What a binder needs on a helical face of a DUF3263 protein

The target is a DUF3263 domain-containing protein from Nocardiaceae, and the sequence shown may be one domain of it. The binder is an antibody Fv, a heavy-chain and a light-chain variable domain. Residues are numbered sequentially along each chain, not by an antibody scheme.

Target sequence: MTRTPFPAASRSTTPGAAPLATDPTDPSETDLAMVAFLRRWYVYGGGRAEDILVEFGLAPLEFFGRVKVSLENGVRVTDRALVEPMLAVCRKRLWLGQ

The site is mostly helical. One stretch runs from E29 to W41 and mixes acidic E29, greasy L32, A33, V35 and A36, and basic R39 and R40. A second, from D51 to F56, offers L53 and V54 beside acidic D51 and E55. Loop residues such as D26, G57 and T78 lie at the edges. A binder here therefore meets oily patches ringed by charges of both signs.

Starting binder sequence: VH: QVQLQQSGAELVKPGASVKLSCTPSGFSITEDYFQWVKQRPEQGLEWIGRIWPDFDFAKYDPKFQGKATITADTSSNTAYLQLSSLTSEDTAVYYCASRIPGSGGGGFSMYWGQGTTVTVSS VL: DIEMTQSPSSLGVSVGEKVTMSCKSSQNLSVNGLGKYRLAWYQQKPGQSPKLLIYWGSTRASGVPDRFTGTGSGTDFTLTISSVKAEDLAVYYCQQYTYSPSTFGAGTKLELK

Modelled complex:
């Protein structure tokens, strides 16, 4: 089976849509932006709660929960060796509740 | 030293296509996203769209759907903007810009290329 | 699309003068209660690429002098230059990056009287 690099249901958002982090009209780009953030910050423990809140409007529990699901459902990163380290950060942050 | 180098000026005929390039030095195009911005002579800035190279995912302003195609090649560390079916309305400077997260987990920088002038004349 | 309205379109100033310019969004850009907004200000000097001045509505980018201040909330944002220098003569653009597509204001041109 050919795997798409992104869920087939993604679409362009219309103007005036809800904030990026919680926007149901463009969830595919939001999920990509969140995975990209973790790819940058997983080496440093996943990023600070303040930065996540400013960038996405999410508390850490919601952020890492959503990123974990995205990675488990096959969002591709170019370097596949990063997937498990990124998941490990998600699991740790979820366990800590921070 | 962080820099975005854009390809050289283009003089093209109506109906043609052109492919512009944007190559960073000092960082990988997979760090974050690249965006492309159009500026017609003595006009403001228009957002064309952006690409997340690590996911090969591009997003466009609807008015550039069908006009612009944004791609990236991670092996050559280069982002591209292709413009099709050129008309005089496409005569502009085209900028690439990349967001780079700040060190230590906070903030970001934004780097802009020098711009590529596209002139469409009959 | 989110419409970003900048005023005035141009502004004549003398060196040393305090100036303010406005950027208004057709939609509320608020987040989180931290007083930060996904709104940026850029400076573009003649013949040059834009340069980031302010992001998150009020955070100065690295290397930007403290005479530049971004303020505002919700839909209304202001860029202030506390004491204009000759090198500040440029067009200033705001950009919302909260919603897709991202949009720029039309710019405010700062000119020497």
């Amino acid at each position: 089976m050919t795997r798409t690099p992104f869920p087939a249901a993604s679409r362009s958002t219309t103007p005036g849509a809800a904030p990026l982090a919680t926007d149901p009209t463009d969830p595919s780009e939001t999920d990509l932006a969140m995975v990209a953030f973790l790819r940058r910050w997983y080496v440093y423990g996943g990023g600070r709660a303040e930065d996540i809140l400013v960038e996405f409007g999410l508390a850490p529990l919601e952020f890492f929960g959503r990123v974990k699901v995205s990675l488990e459902n096959g969002v591709r990163v170019t370097d596949r060796a990063l997937v498990e380290p990124m998941l490990a950060v998600c699991r740790k942050r979820l366990w800590l509740g921070q | 030293q962080v820099q975005l180098q854009q390809s050289g000026a283009e003089l093209v005929k109506p109906g043609a296509s052109v492919k512009l390039s944007c190559t960073p030095s000092g960082f990988s195009i997979t760090e974050d996203y690249f965006q492309w911005v159009k500026q017609r002579p003595e006009q403001g800035l228009e957002w064309i769209g952006r690409i997340w190279p690590d996911f090969d995912f591009a997003k466009y302003d609807p008015k550039f759907q069908g006009k612009a195609t944004i791609t990236a090649d991670t092996s050559s560390n280069t982002a591209y903007l292709q413009l099709s079916s050129l008309t005089s309305e496409d005569t502009a400077v085209y900028y690439c810009a990349s967001r780079i997260p700040g060190s230590g987990g906070g903030g970001f920088s934004m780097y802009w290329g020098q711009g590529t002038t596209v002139t469409v004349s009959s | 699309d989110i419409e970003m309205t900048q005023s005035p379109s141009s502004l004549g100033v003398s060196v040393g003068e305090k100036v303010t310019m406005s950027c208004k969004s057709s939609q509320n850009l608020s987040v989180n209660g931290l007083g930060k907004y996904r709104l940026a200000w850029y400076q573009q000097k003649p013949g040059q690429s834009p340069k980031l001045l302010i992001y998150w509505g009020s955070t100065r980018a690295s290397g930007v002098p403290d005479r530049f201040t971004g303020t505002g909330s919700g839909t209304d944002f202001t860029l202030t230059i506390s004491s204009v220098k000759a090198e500040d003569l440029a067009v200033y653009y705001c950009q919302q990056y909260t919603y897709s597509p991202s949009t720029f204001g039309a710019g405010t041109k700062l000119e020497l009287k």

In the starting model, heavy-chain R50 pairs with target E29, heavy-chain R99 with E55, and heavy-chain D54 with R39. Heavy-chain W52 and F55 cover the oily helix surface, while light-chain L34, K36 and W56 rest against V54. All structures and outcomes here are computed: each effect comes from a structure prediction model's view of the interface, and no experiment has confirmed any of them. Each variant is compared with the parent sequence, meaning the best design so far.

What happens when heavy-chain P101F, in the third heavy-chain CDR loop, is combined with light-chain T98Y, in the third light-chain loop?

Result: P101F + T98Y gives a far higher predicted affinity, and this variant becomes the parent sequence. P101 lies against target R40 and W41, with a backbone H-bond to R40; F101 instead lies against E55. Light-chain residue 98 has no steady target contact before or after. The modelled pose also shifts, and the backbone of heavy-chain G106 now H-bonds to D51. The larger aromatic surface of F101 may help, but the two mutations are not tested apart.

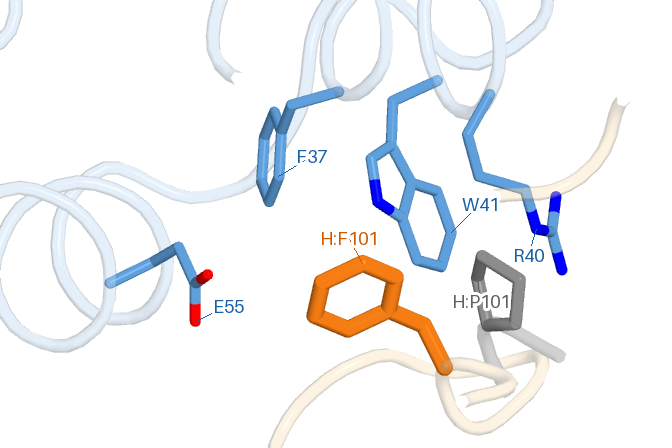
Close-up of heavy-chain P101F, with the old side chain gray, the new one orange and target residues F37, R40, W41 and E55 blue. Throughout, dashed lines are the polar contacts of just the one model drawn; some don't hold up in repeat predictions, and the text doesn't count them.

Does one more carbon matter at light-chain V31, in the first light-chain loop, when the mutation is V31I?

Result: V31I leaves predicted affinity about the same, so the parent sequence stays. V31 rests on target V54, and I31 does too. Both side chains are oily and similar in size, which probably explains the small effect.

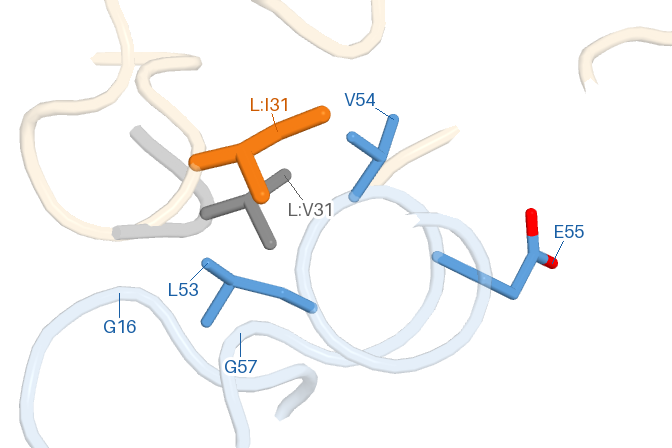
Close-up of light-chain V31I near target residues L53, V54, E55 and G57.

Can a short, uncharged side chain replace a long, positive one at heavy-chain position 50, in the second heavy-chain loop, through R50T?

Result: R50T is expected to be a far weaker binder, and the parent sequence is kept. R50 forms a salt bridge with target E29. With T50 the model no longer settles on a trustworthy arrangement, so its new contacts cannot be read. The likely reason is charge: threonine cannot pair with the acidic E29 as arginine does.

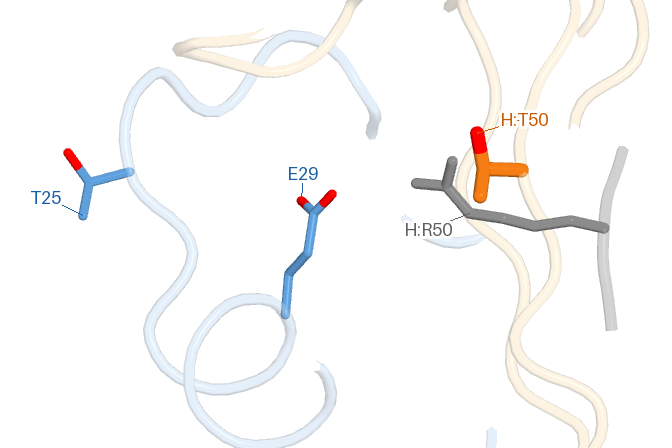
Close-up of heavy-chain R50T near target residues T25 and E29.

What does an aromatic ring do in place of leucine at light-chain position 34, also in the first light-chain loop, in the variant L34F?

Result: L34F is predicted to bind about as well as the parent sequence, which carries on unchanged. L34 lies against both L53 and V54 of the target; F34 keeps only L53, in a somewhat shifted pose. Both residues are oily, so this greasy spot seems to accept either.

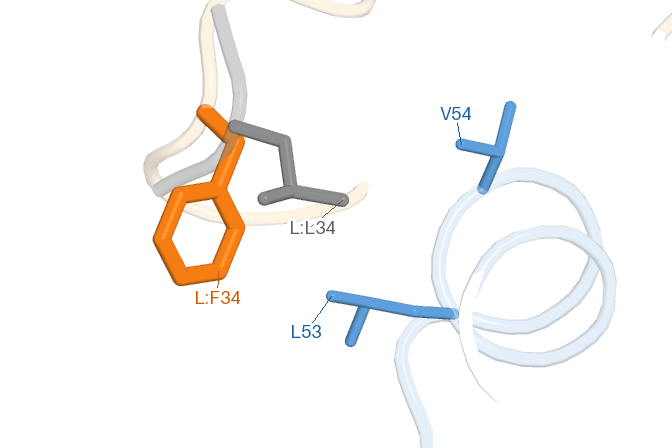
Close-up of light-chain L34F near target residues L53 and V54.

What if light-chain V31 takes on a negative charge, as V31E?

Result: predicted affinity barely moves with V31E, and the parent sequence remains in place. V31 touches target V54, whereas E31 has no steady contact. Elsewhere the pose shifts: heavy-chain F101 leaves E55, and the salt bridge to R40 passes from heavy-chain E31 to neighboring D32. The contact between V31 and V54 appears to contribute little by itself.

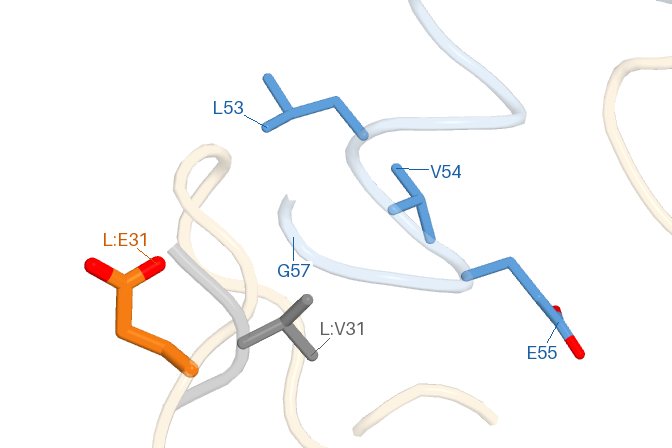
Close-up of light-chain V31E near target residues L53, V54, E55 and G57.

Is a lysine needed at heavy-chain position 59, late in the second heavy-chain loop, or will the histidine of K59H do?

Result: K59H is expected to bind about equally well, so the parent sequence is not replaced. Both K59 and H59 lie against target E29. The model drops the salt bridge between heavy-chain R99 and E55 here, yet the overall prediction hardly changes. Histidine is polar and can carry positive charge, which may be enough beside an acid.

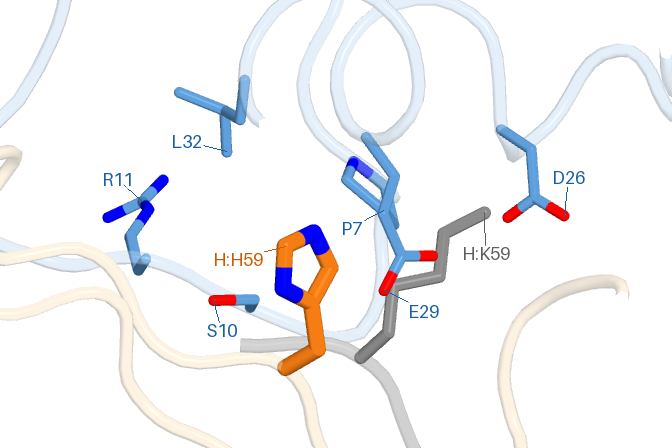
Close-up of heavy-chain K59H near target residues D26, E29 and L32, with P7, S10 and R11 also drawn.

How does the interface respond to heavy-chain G105I, in the third heavy-chain loop, together with light-chain N32Q, in the first light-chain loop?

Result: G105I + N32Q has a lower predicted affinity, and the parent sequence stands. G105 makes only glancing contact with target W41, R48 and D51, and I105 makes none that is steady. Light-chain N32 rests on G57, while Q32 only grazes L53 and G57. The H-bond from the backbone of heavy-chain G106 to D51 also disappears. The drop cannot be assigned to either mutation.

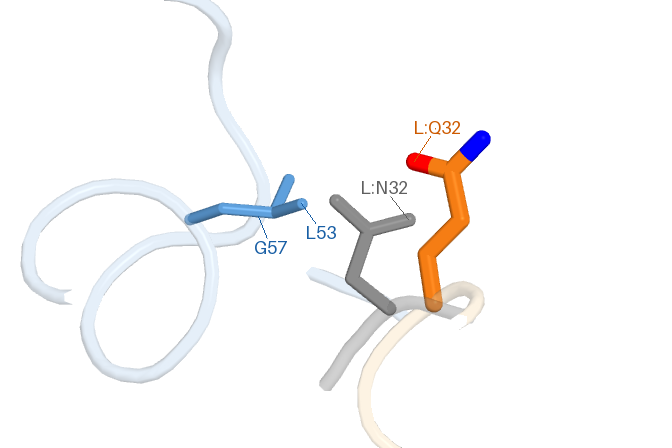
Close-up of light-chain N32Q near target residues L53 and G57.

What does a small polar side chain do at heavy-chain position 105 when G105N is made alone?

Result: G105N is expected to be a weaker binder, so the parent sequence holds its place. The contact at this position is slight before and after: G105 brushes W41, R48 and D51 of the target, and N105 brushes R48 and D51. Heavy-chain F101 gains contact with R40, while light-chain N32 leaves G57. These changes point in both directions and do not explain the loss.

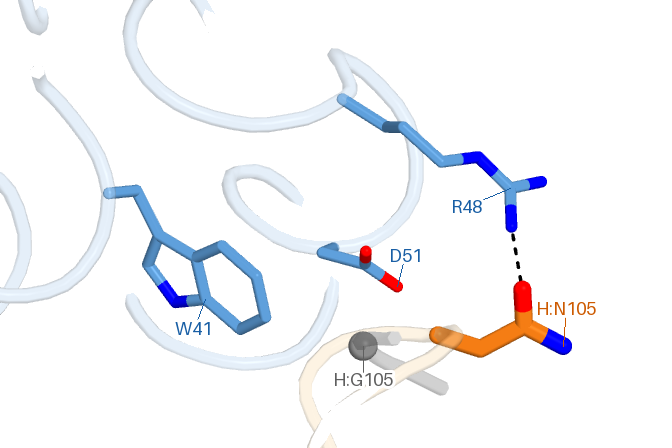
Close-up of heavy-chain G105N near target residues W41, R48 and D51.

Does adding a hydroxyl group to the ring at heavy-chain position 57, in the second heavy-chain loop, change anything in F57Y?

Result: with F57Y, predicted affinity is essentially level, and the parent sequence continues. F57 lies against target F6 and L32. Y57 keeps L32, adds E29 and forms an H-bond to D26, though the pose shifts around it. Tyrosine keeps the aromatic ring, which may be why it is tolerated; the extra H-bond brings no visible gain.

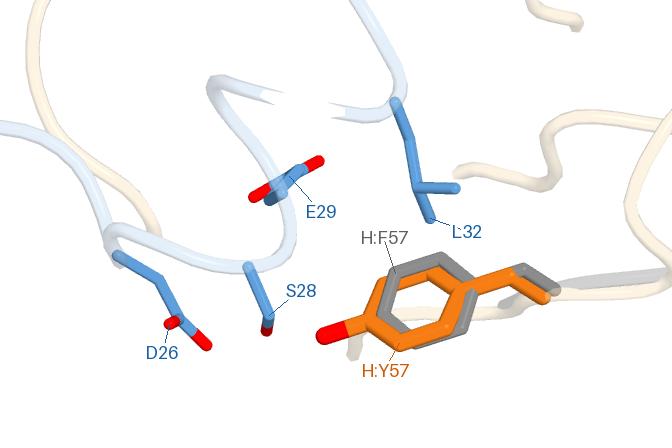
Close-up of heavy-chain F57Y near target residues D26, S28, E29 and L32, with the old binder laid onto the new pose.

Can a branched aliphatic side chain stand in for the large aromatic one at heavy-chain position 52, in the second heavy-chain loop, in the variant W52I?

Result: W52I is predicted to bind less well, and the parent sequence is retained. W52 lies against target E29, while I52 turns to L32 and A33. In the shifted pose, heavy-chain F101 loses E55, and one of the H-bonds between heavy-chain D54 and T78 goes too. Isoleucine is oily but much smaller than tryptophan, so lost aromatic surface is a plausible cause.

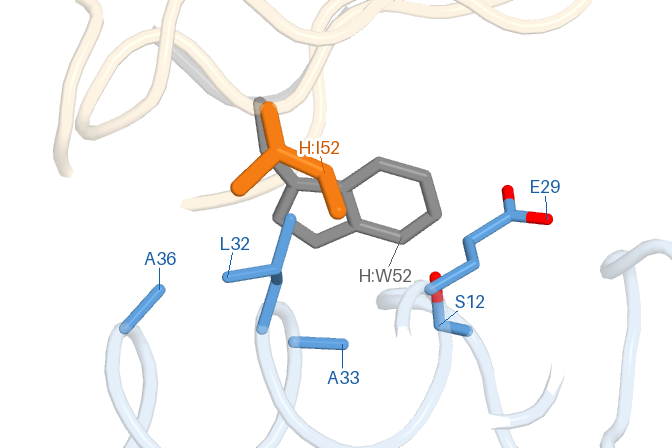
Close-up of heavy-chain W52I near target residues S12, E29, L32, A33 and A36, with the old binder laid onto the new pose.

What follows from two heavy-chain mutations together, D54H in the second loop and G105E in the third?

Result: D54H + G105E is expected to be a far weaker binder, and the parent sequence goes forward as it was. D54 forms a salt bridge with target R39 and H-bonds with T78. H54 loses the salt bridge but keeps an H-bond to R39 and backbone H-bonds to T78. E105 only grazes R48, and the backbone H-bond from heavy-chain G106 to D51 is lost. So much contact survives at position 54 that the contacts do not account for the size of the fall, nor show which mutation causes it.

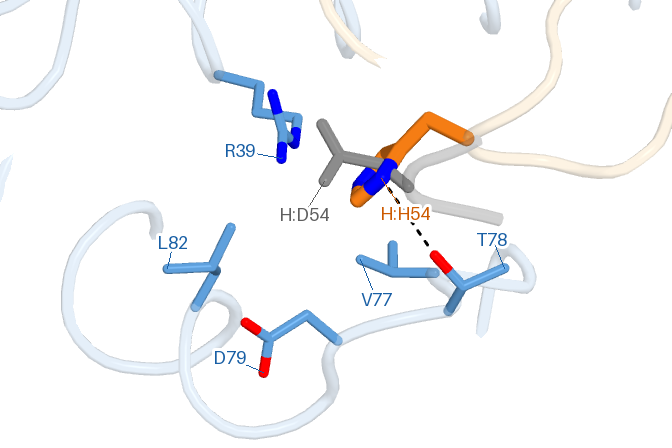
Close-up of heavy-chain D54H near target residues R39, V77, T78, D79 and L82.

How does the design fare when heavy-chain R99I, in the third heavy-chain loop, is paired with light-chain Y98R, in the third light-chain loop?

Result: predicted affinity is far lower for R99I + Y98R, so the parent sequence stays. R99 forms a salt bridge with target E55; Y98 has no steady partner. The variant yields no pose reliable enough to give new contacts. Isoleucine cannot pair with E55, which may matter most, but the arginine at 98 changes at the same time and its share is unknown.

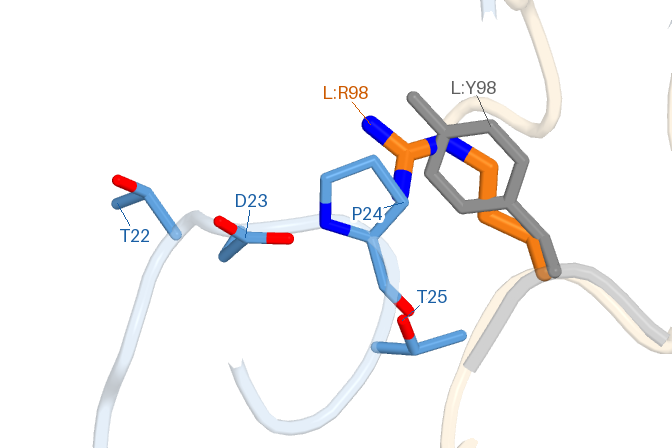
Close-up of light-chain Y98R near target residues T22, D23, P24 and T25, with the variant laid onto the earlier design's pose.

What does trimming a large ring down to a compact oily side chain do at heavy-chain position 55, at the tip of the second heavy-chain loop, in F55V?

Result: F55V is expected to be a stronger binder, and it becomes the parent sequence. F55 spreads over target L32, V35, A36, V75 and V77, while V55 touches only L32 and V35. Nearby, heavy-chain W52 regains A36 and heavy-chain E31 adds contact with R40. Valine keeps the oily character in less space, which may let its neighbors sit closer.

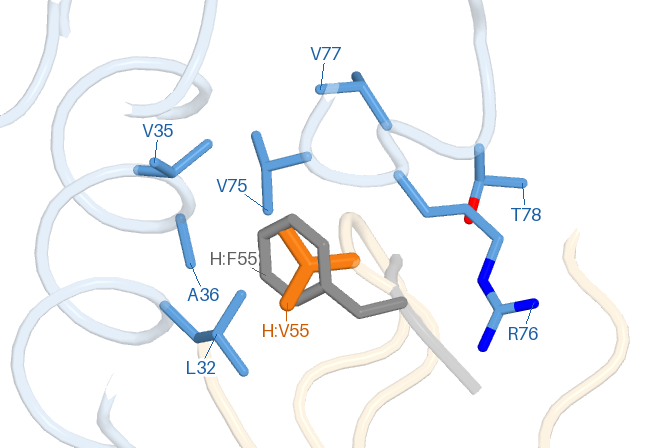
Close-up of heavy-chain F55V near target residues L32, V35, A36, V75, R76, V77 and T78.

Next door, what if heavy-chain D54 gives up its charge and most of its side chain, as D54A?

Result: D54A brings a higher predicted affinity, and this variant is the new parent sequence. D54 has a salt bridge with target R39 and backbone H-bonds with T78. A54 loses the salt bridge, keeps the backbone H-bonds and adds contact with A36. The backbone's hold on T78 does not need the acid, and a small nonpolar side chain plausibly suits A36 better.

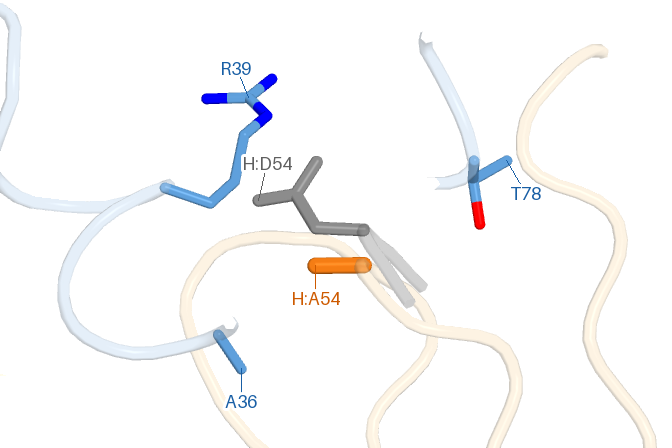
Close-up of heavy-chain D54A near target residues A36, R39 and T78.

Does a bulky oily side chain find a use at heavy-chain position 104, in the glycine run of the third heavy-chain loop, in G104L?

Result: G104L makes no real difference to predicted affinity, and the parent sequence is unchanged. Both G104 and L104 only skim target W41 and R48. The H-bond from heavy-chain T30 to R39 is lost, while light-chain R38 gains contact with E55. The leucine seems to find no oily pocket to fill.

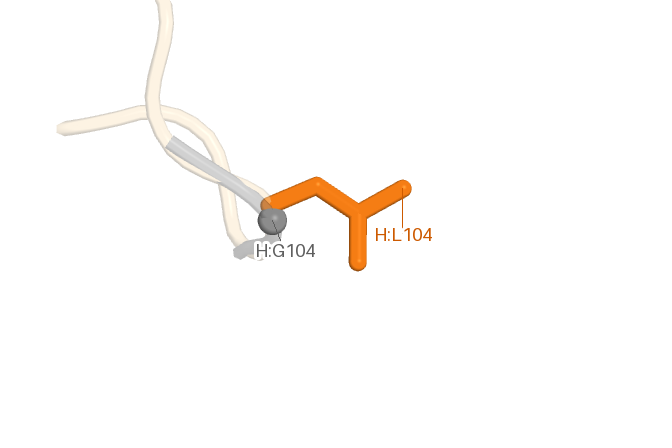
Close-up of heavy-chain G104L, where no target residue is close enough to be drawn.

What does swapping an aromatic for an acid do at light-chain position 98, in the variant Y98E?

Result: Y98E and the parent sequence come out about even, so the parent stays. Neither Y98 nor E98 has a steady target contact, although the pose shifts a little. A side chain that does not engage the target can plausibly change its character at little cost.

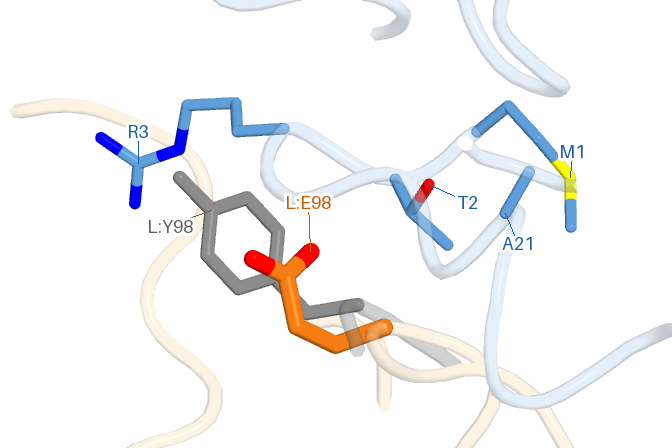
Close-up of light-chain Y98E near target residues M1, T2, R3 and A21.

What is the effect of reversing a charge with heavy-chain R99D while enlarging an oily side chain with light-chain V31F?

Result: R99D + V31F is predicted to be a weaker binder, and the parent sequence is kept. R99 pairs with target E55, whereas D99 finds no steady contact. F31 widens the light-chain contact from V54 alone to V54, E55, F56 and G57, yet the prediction still falls. H-bonds from the heavy-chain G106 backbone to D51 and from light-chain S100 to E29 vanish as well. An acid facing acidic E55 is a likely problem, though the pairing leaves this unproven.

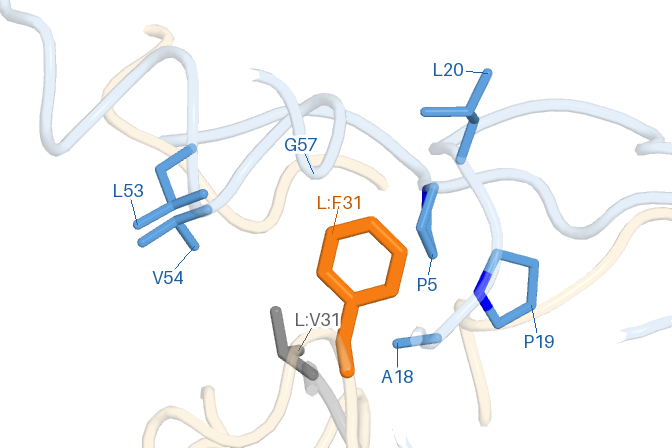
Close-up of light-chain V31F near target residues L53, V54 and G57, with P5, A18, P19 and L20 also drawn and the old binder laid onto the new pose.

And what does heavy-chain G105I do by itself, in the present parent sequence?

Result: G105I alone leaves predicted affinity about where it was, and the parent sequence remains. G105 barely meets W41, R48 and D51 of the target; I105 lies against E50 in a shifted pose, and the backbone of heavy-chain G104 gains an H-bond to R48. The new contacts bring no clear benefit. Isoleucine is tolerated here, in a parent that differs from the one used when it was paired with N32Q.

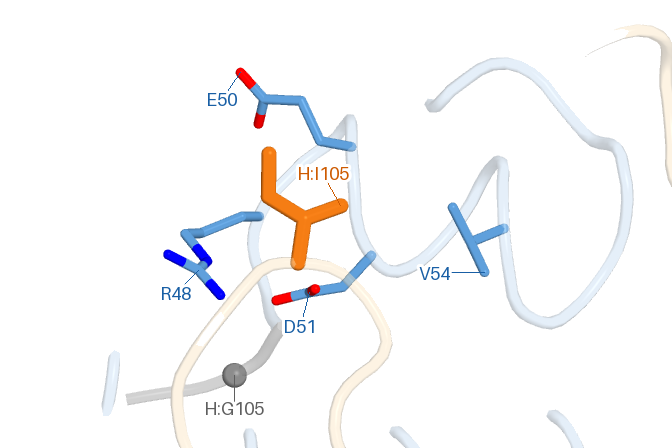
Close-up of heavy-chain G105I near target residues R48, E50, D51 and V54, with the old binder laid onto the new pose.

The overall best design is the last parent sequence. It carries heavy-chain P101F, F55V and D54A plus light-chain T98Y, and its predicted affinity is far higher than that of the starting binder.

Final binder sequence: VH: QVQLQQSGAELVKPGASVKLSCTPSGFSITEDYFQWVKQRPEQGLEWIGRIWPAVDFAKYDPKFQGKATITADTSSNTAYLQLSSLTSEDTAVYYCASRIFGSGGGGFSMYWGQGTTVTVSS VL: DIEMTQSPSSLGVSVGEKVTMSCKSSQNLSVNGLGKYRLAWYQQKPGQSPKLLIYWGSTRASGVPDRFTGTGSGTDFTLTISSVKAEDLAVYYCQQYYYSPSTFGAGTKLELK

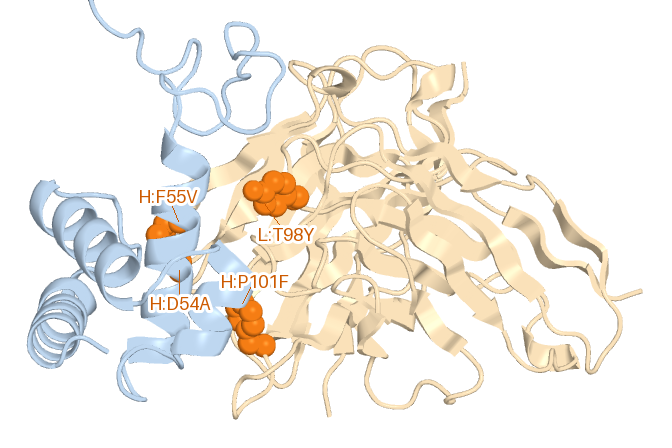
The whole final complex, with the target pale blue, the binder pale orange and the side chains that differ from the start shown as orange spheres.

What does this target want from a binder? The predictions favor positive charge facing its acidic residues. Heavy-chain R50, opposite E29, has the clearest support, since threonine alone there is far worse. Heavy-chain R99, opposite E55, looks similar, but both of its replacements came with a second mutation. At heavy-chain 59, lysine and histidine serve about equally.

Over the oily helix surface, the predictions favor a large aromatic at heavy-chain 52, a compact oily residue at 55 and a small nonpolar one at 54, where the backbone still holds T78. Phenylalanine or tyrosine suits 57. Phenylalanine at 101 belongs to the best design, but its benefit was only seen together with light-chain T98Y.

The light chain is more forgiving. Position 34 accepts leucine or phenylalanine against L53, position 31 accepts valine, isoleucine or glutamate, and position 98 tolerates tyrosine or glutamate without steady contact.

The predictions advise against removing the positive charge at heavy-chain 50, and probably at 99, and against shrinking W52. Glycine remains the cautious choice at heavy-chain 105: asparagine is worse, isoleucine alone is neutral, and the other losses there came with partner mutations. More contact is not always better, since a smaller side chain at 55 and a lost salt bridge at 54 both accompany predicted gains.